The target was glutathione S-transferase from the Terrabacteria group, possibly a single domain of it.

Target sequence: MNTDPIYHITTRSDWRKARSSMLYHPSSLESEGFIHCSALNQVCSSARRHFYGQTGLVLLEIDPTVSGMKVQWENTTGGEELFPHLYGPLPVRAVLRVYDFPPNPDGNFSLPAGLPARGD

Starting nanobody, numbered sequentially along the chain: QVQLVESGGGLVQAGGSLRLSCAASESISNFDVMGWFRQAPGPEREFVATIDLEDGSTYYRNSVKGRFTISRDNAKNTVYLQMNNMKPEDTAVYYCAAEKLISYPVEIYEFYWGQGTQVTVSS

This is the structural model for those sequences.
């Protein structure tokens, strides 16, 4: 089993709501059936693709080994690259760290301090 | 060491009321969120109600909304769950939970759980 953390980008407001119920239940669970996550080396490209220039974001570092987590590495975008998808709501106790995740001045993103610069 | 001690569980007839208490070993103002979860026979604990201890906002599972009320007493370091119009499906072990931010600006949260109190609703 791969025990490396997986990552999820969300808004500060949605994270606050999750903390209040101790369960993160984003709209993608209803519309797609899973939560979109990333390996560390996929975070910045995913952020550019889906969150370009957007402020008010946080990056959740998630322990995929927490009991009850159903993580599948899948391609649902038509490429060869696999992404971790979490089937079911995310218990807040599975979140190891939360990083403020602002865009750079050009609208792209860099990994927060304290994380490795790249996976490749 | 943080301790959470639940009390007030027991047997109640359908339509009846119970009040659960969760006494914390330290000031509840030290926590960000406190609340109640429950576990019926089966694998999963389910969310019941929480209160944000900074702004007082409350959140409820849909099936208990209008019947259950979460409240706090800062002077007694206690959070309460008033359960009215109880139903057999409310039968479960009820757990108090608390959440505390312990690191910033990289945020790390600690979570605390009580040992649980049995609530049984007879039909």
């Amino acid at each position: 089993m791969n025990t490396d953390p997986i990552y999820h980008i969300t808004t500060r407001s949605d994270w606050r709501k999750a903390r209040s119920s101790m369960l993160y239940h984003p709209s993608s669970l209803e519309s797609e059936g899973f939560i979109h996550c990333s390996a560390l080396n996929q975070v910045c490209s995913s952020a550019r693709r889906h969150f370009y220039g957007q402020t008010g974001l946080v990056l959740l570092e998630i322990d995929p080994t927490v009991s009850g987590m159903k993580v599948q590495w899948e391609n649902t975008t038509g490429g060869e690259e696999l992404f971790p998808h979490l089937y079911g709501p995310l218990p807040v106790r599975a979140v190891l760290r939360v990083y403020d995740f602002p865009p750079n001045p050009d609208g792209n993103f860099s990994l927060p301090a304290g994380l490795p610069a790249r996976g490749d | 060491q943080v301790q959470l001690v639940e009390s007030g569980g027991g047997l109640v007839q359908a339509g009846g009321s119970l009040r659960l208490s969760c006494a914390a070993s330290e000031s509840i103002s030290n926590f960000d969120v406190m609340g109640w979860f429950r576990q019926a026979p089966g694998p999963e604990r389910e969310f019941v109600a929480t209160i944000d201890l900074e702004d007082g906002s409350t959140y409820y599972r849909n099936s208990v909304k209008g019947r259950f009320t979460i409240s706090r007493d800062n002077a007694k370091n206690t959070v309460y769950l008033q359960m009215n119009n109880m139903k057999p499906e409310d039968t479960a072990v009820y757990y108090c939970a608390a959440e505390k931010l312990i690191s910033y600006p990289v945020e790390i949260y600690e979570f605390y759980w009580g040992q649980g109190t049995q609530v049984t609703v007879s039909s």

All structures and binding effects here were predicted from computer models of the interface, and none was measured.

The first variant, Y109P, replaced a CDR3 tyrosine that lay against the target's helical Trp15 and Arg19 and hydrogen-bonded to both. Y109P on the target: probable large impairment. The model could not place the variant reliably. Proline has neither the broad ring nor the hydroxyl, and it constrains the backbone, so lost contacts and a distorted loop were both plausible causes.

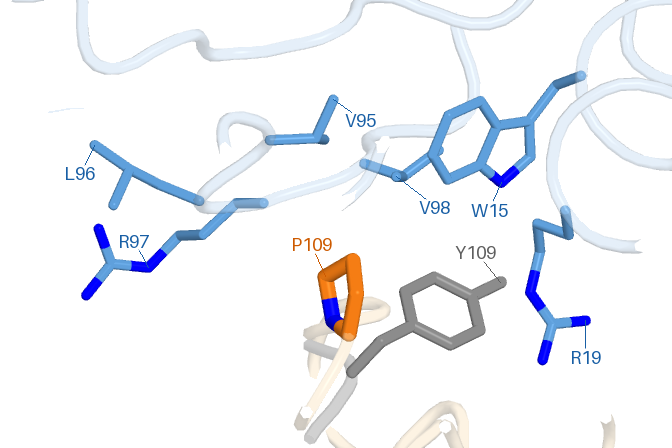
Y109P near target Trp15, Arg19 and Val95 to Val98, with the old side chain gray, the new one orange and target residues blue. In every panel, a dashed line is a polar contact in that particular model; a bond that most other predictions lack is treated as absent in the text.

A97K changed the binder's Ala97, at the base of CDR3, which touched Met22 in a target loop. Flagging A97K: probably far looser than the parent. No dependable binding arrangement emerged. A long, charged lysine likely could not fit where a methyl group had met the nonpolar methionine.

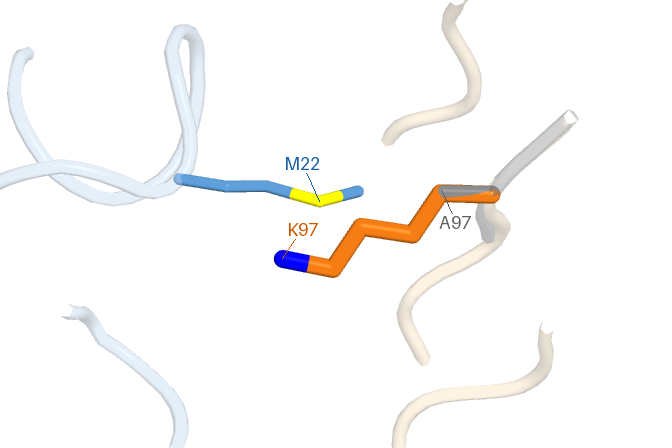
A97K laid onto the parent's pose, beside target Met22.

E107V edited CDR3's Glu107, which formed a salt bridge with the target's Arg12 and both contacted Val98 and shared a backbone hydrogen bond with it. According to the structural model, E107V greatly decreased binding to the target. The complex was too uncertain to read contacts from. Valine cannot pair with arginine, and its branching close to the backbone may have added strain.

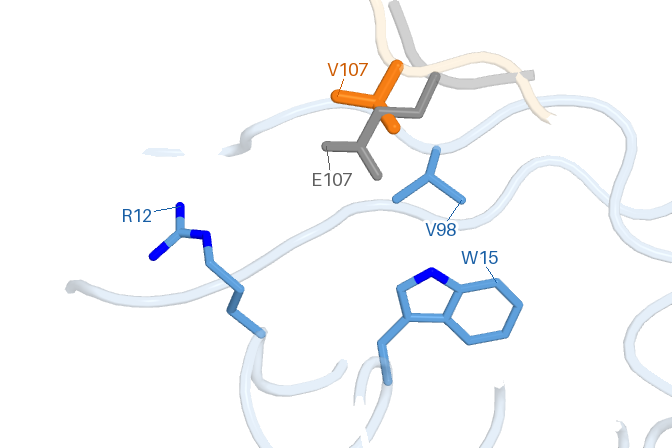
E107V with target Arg12, Trp15 and Val98.

Y59L replaced Tyr59 of CDR2, which rested against the target's Ser20. The Y59L change seemed to do nothing to predicted binding. Leucine touched the neighboring Ser21 instead, suggesting that this modest contact did not need an aromatic ring.

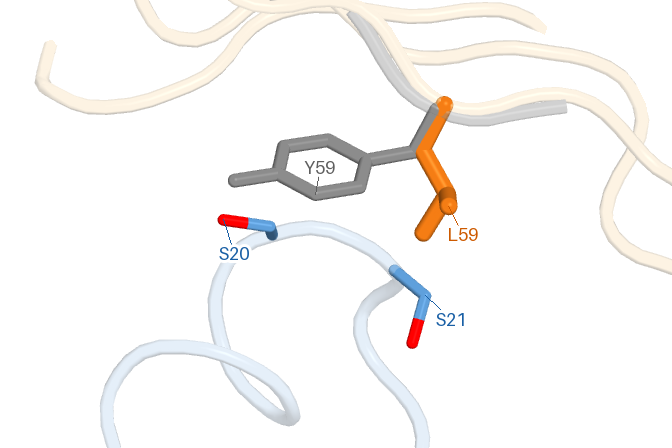
Y59L with target Ser20 and Ser21.

D52E lengthened Asp52, a CDR2 acid paired with the target's Arg16. For the D52E variant, the computed strength of binding persisted. Glutamate gave up the salt bridge and hydrogen-bonded to the target's Ser20, apparently an even trade.

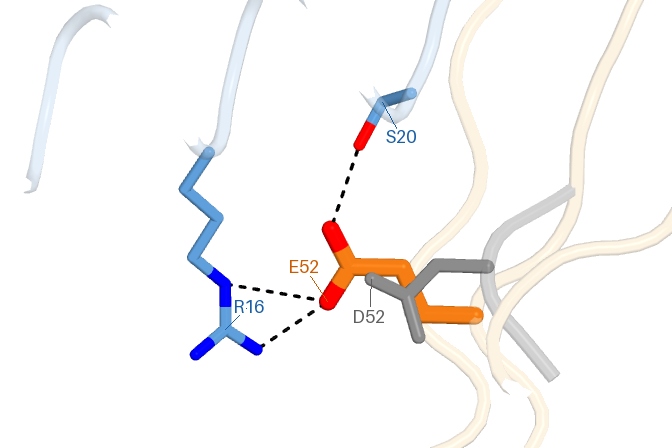
D52E with target Arg16 and Ser20.

P105A changed Pro105 of CDR3, which only grazed the target's Val98. The P105A variant's predicted affinity for the target decreased sharply. No trustworthy placement was found. So faint a contact did not explain this, but the rigid proline may have held the adjoining CDR3 residues in shape against the target's strand.

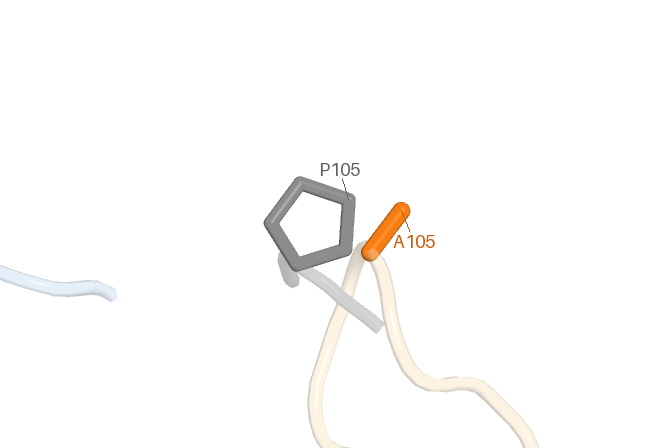
P105A laid onto the parent's pose, with no target residue close enough to draw.

E99L replaced CDR3's Glu99, which lay along the target's Arg19 and formed a salt bridge with it. E99L on the target: probable improvement. This variant became the parent. Leucine kept touching Arg19 and reached the target's Val92, which the binder's Phe111 no longer contacted. Elsewhere, the binder's Asp32 settled against Arg19, Thr50 met Met22, and Asp52 gained a hydrogen bond to Ser20. A nonpolar side chain probably suited the space between valine and the arginine's hydrocarbon stem better than a charge did.

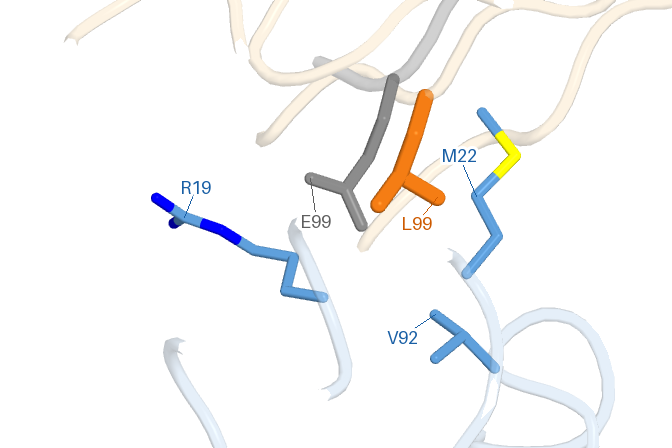
E99L with target Arg19, Met22 and Val92.

E107Q swapped the binder's Glu107, the partner of target Arg12 and Val98, for its neutral amide. Flagging E107Q: probably looser than the parent. Glutamine preserved the Val98 contact and backbone bond, but the salt bridge disappeared, as did the close packing of the binder's Asp32 against Arg19. With the shape nearly unchanged, the missing charge was the likely cause.

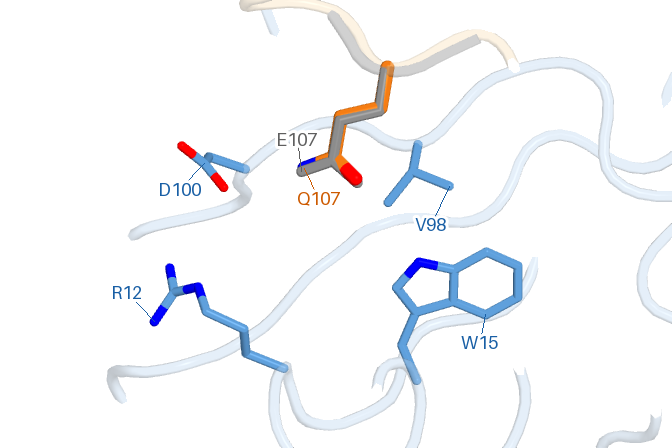
E107Q with target Arg12, Trp15, Val98 and Asp100.

I108E put an acid in place of CDR3's Ile108, which leaned on Arg97 in the target's strand. According to the structural model, I108E left binding essentially unaffected. Glutamate kept the contact and added a salt bridge to Arg97. The cost of drawing charged groups out of water may have cancelled that attraction.

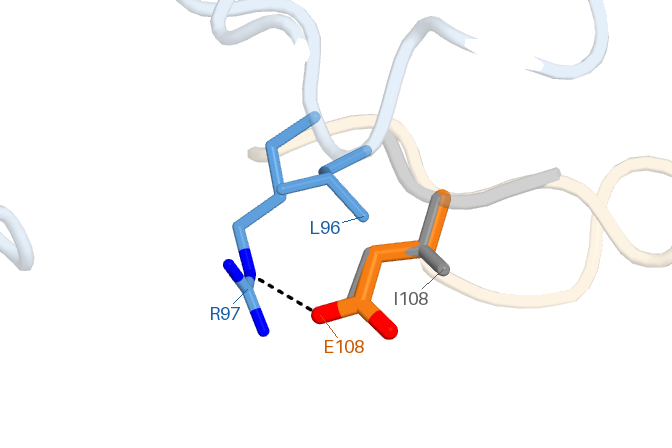
I108E with target Leu96 and Arg97.

V106W enlarged CDR3's Val106, which sat against the target's Arg97 and Tyr99. The V106W change seemed to hurt predicted binding badly. Tryptophan still touched both and extended to the target's Ala113 and Gly114, so the contacts alone did not explain the drop. The bulky ring may have fitted awkwardly in a site suited to a compact nonpolar group.

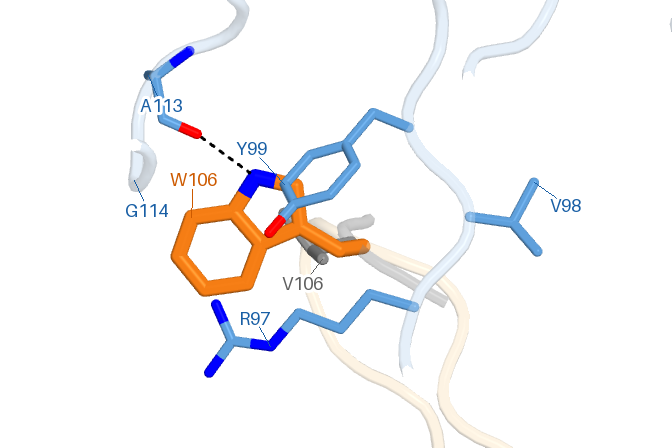
V106W with target Arg97, Val98, Tyr99, Ala113 and Gly114.

E107W placed a large aromatic at the binder's Glu107, which bridged to target Arg12 and bonded to the Val98 backbone. For the E107W variant, the expected strength of binding shrank. Tryptophan held on to Val98 and spread onto the target's Tyr99 and Asp100, but the salt bridge was gone and the binder's Asp32 again packed less closely against Arg19. Extra surface apparently could not replace the charge pair.

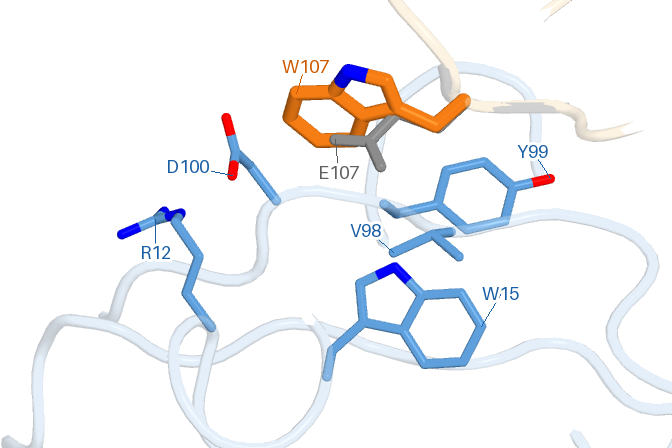
E107W with target Arg12, Trp15, Val98, Tyr99 and Asp100.

D55E extended Asp55 of CDR2, which formed a salt bridge with the target's Arg16. The D55E variant's modelled affinity was maintained. Glutamate retained the bridge and also lay against the arginine, suggesting that either acid had enough reach.

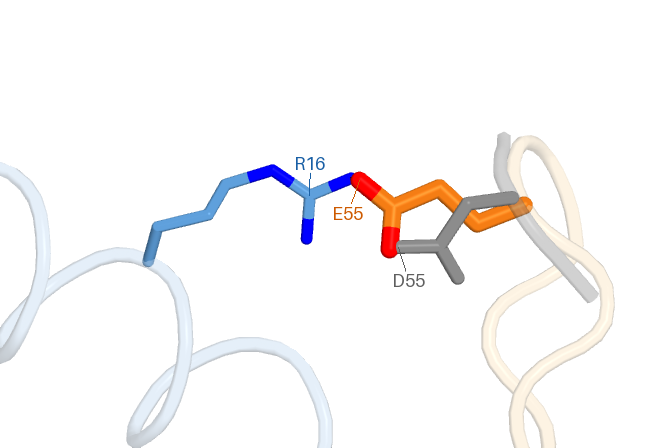
D55E with target Arg16.

T50L replaced CDR2's Thr50, which hydrogen-bonded to the backbone of the target's Ser20 and touched Met22. T50L on the target: probable wash. Leucine lost the hydrogen bond and contacted Ser21 as well as Met22. The binder's Leu99 also reached Met22, while framework Phe37 lost touch with it. The rearranged packing seemed merely to make up for the lost bond.

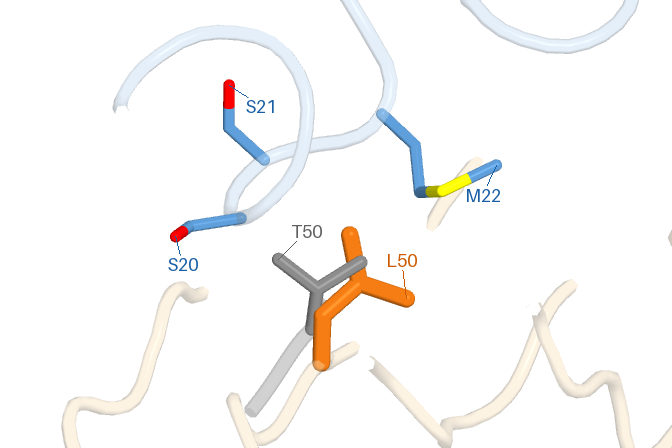
T50L with target Ser20, Ser21 and Met22.

V106S made the binder's Val106, which rested on target Arg97 and Tyr99, smaller and polar. Flagging V106S: probably looser than the parent. Serine touched both residues and added a hydrogen bond to Arg97, but likely covered them less well. Together with the tryptophan result, this pointed to a preference for a side chain of valine's size and nonpolar character.

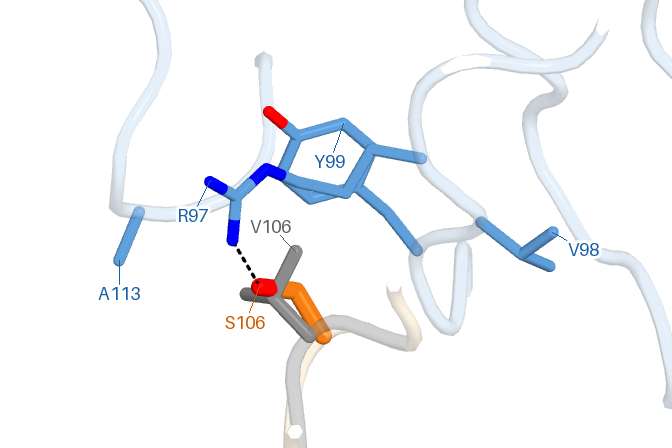
V106S with target Arg97, Val98, Tyr99 and Ala113.

D32N neutralized Asp32 in CDR1, which lay against the target's Arg19 and formed a salt bridge with it. According to the structural model, D32N increased binding to the target. It was carried forward with E99L as the new parent. Asparagine kept the contact without the bridge, so the contacts offered no clear reason for the gain. A neutral amide may have been less costly to bury here than an acid.

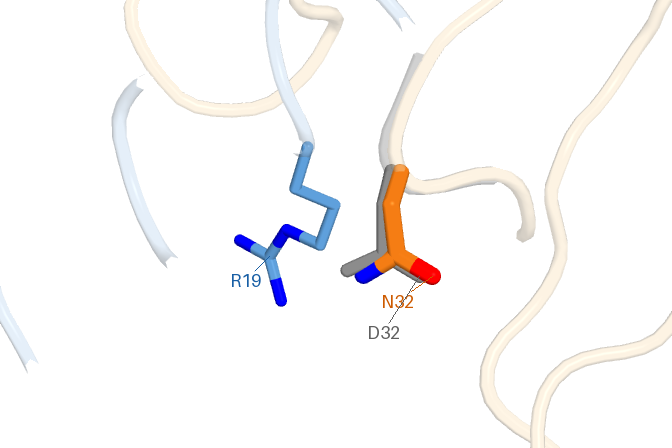
D32N with target Arg19.

E107S shortened the binder's Glu107, still paired with target Arg12 and in contact with Val98. The E107S change seemed to hurt predicted binding. Serine kept the Val98 contact and backbone bond but made no link to Arg12. Every replacement tried here had removed the negative charge and fared worse, which implicated the salt bridge.

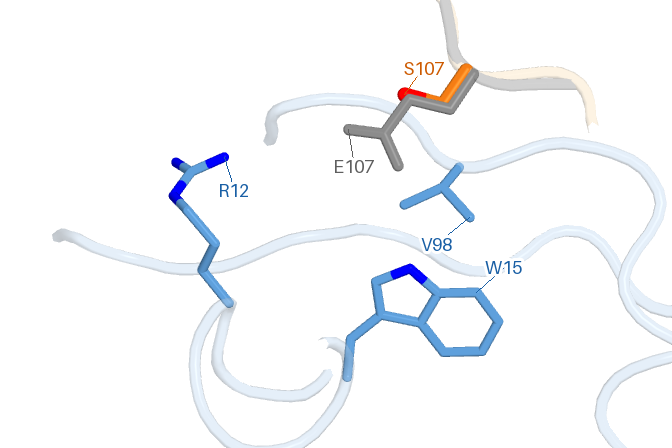
E107S with target Arg12, Trp15 and Val98.

M34F changed CDR1's Met34, which just brushed the target's Met22. For the M34F variant, the computed strength of binding held steady. Phenylalanine stayed equally marginal, and the binder's Ala97 lost its contact with Met22. Position 34 probably contributed little directly.

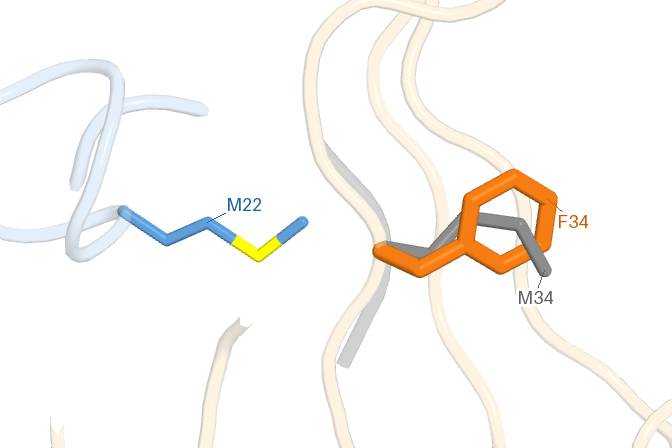
M34F with target Met22.

The best design was D32N+E99L, predicted to bind far better than the starting nanobody, with a confidently modelled interface. That model also showed the unedited binder Glu54 paired with target Arg16 and Arg19, and framework Glu44 paired with Arg93 and hydrogen-bonded to Ser67 and Gly68.

Final sequence: QVQLVESGGGLVQAGGSLRLSCAASESISNFNVMGWFRQAPGPEREFVATIDLEDGSTYYRNSVKGRFTISRDNAKNTVYLQMNNMKPEDTAVYYCAALKLISYPVEIYEFYWGQGTQVTVSS

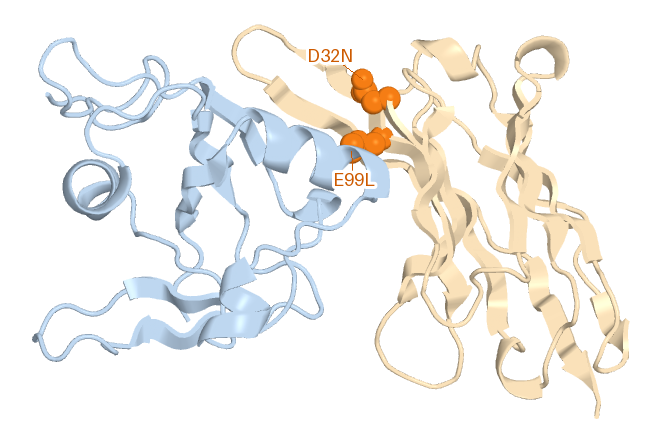
The final complex, with the target pale blue, the binder pale orange and the side chains changed from the start as orange spheres.

The predictions favored a binder anchored by CDR3: Tyr109 against the target's Trp15 and Arg19, glutamate at 107 for Arg12, a compact nonpolar residue at 106 against Arg97 and Tyr99, and Pro105, probably for loop shape. Near the target's Arg19 they favored neutral side chains, leucine at binder position 99 and asparagine at 32, while the small Ala97 suited the target's Met22. Binder positions 34, 50, 52, 55, 59 and 108 tolerated the edits tried without gaining from them.

The models argued against proline at 109, lysine at 97, a bulky or small polar residue at 106, and losing either Pro105 or the charge at 107. Although this target surface was rich in arginine, extra salt bridges or wider contact did not in themselves improve predicted binding, and only at Arg12 did a charge pair appear hard to replace.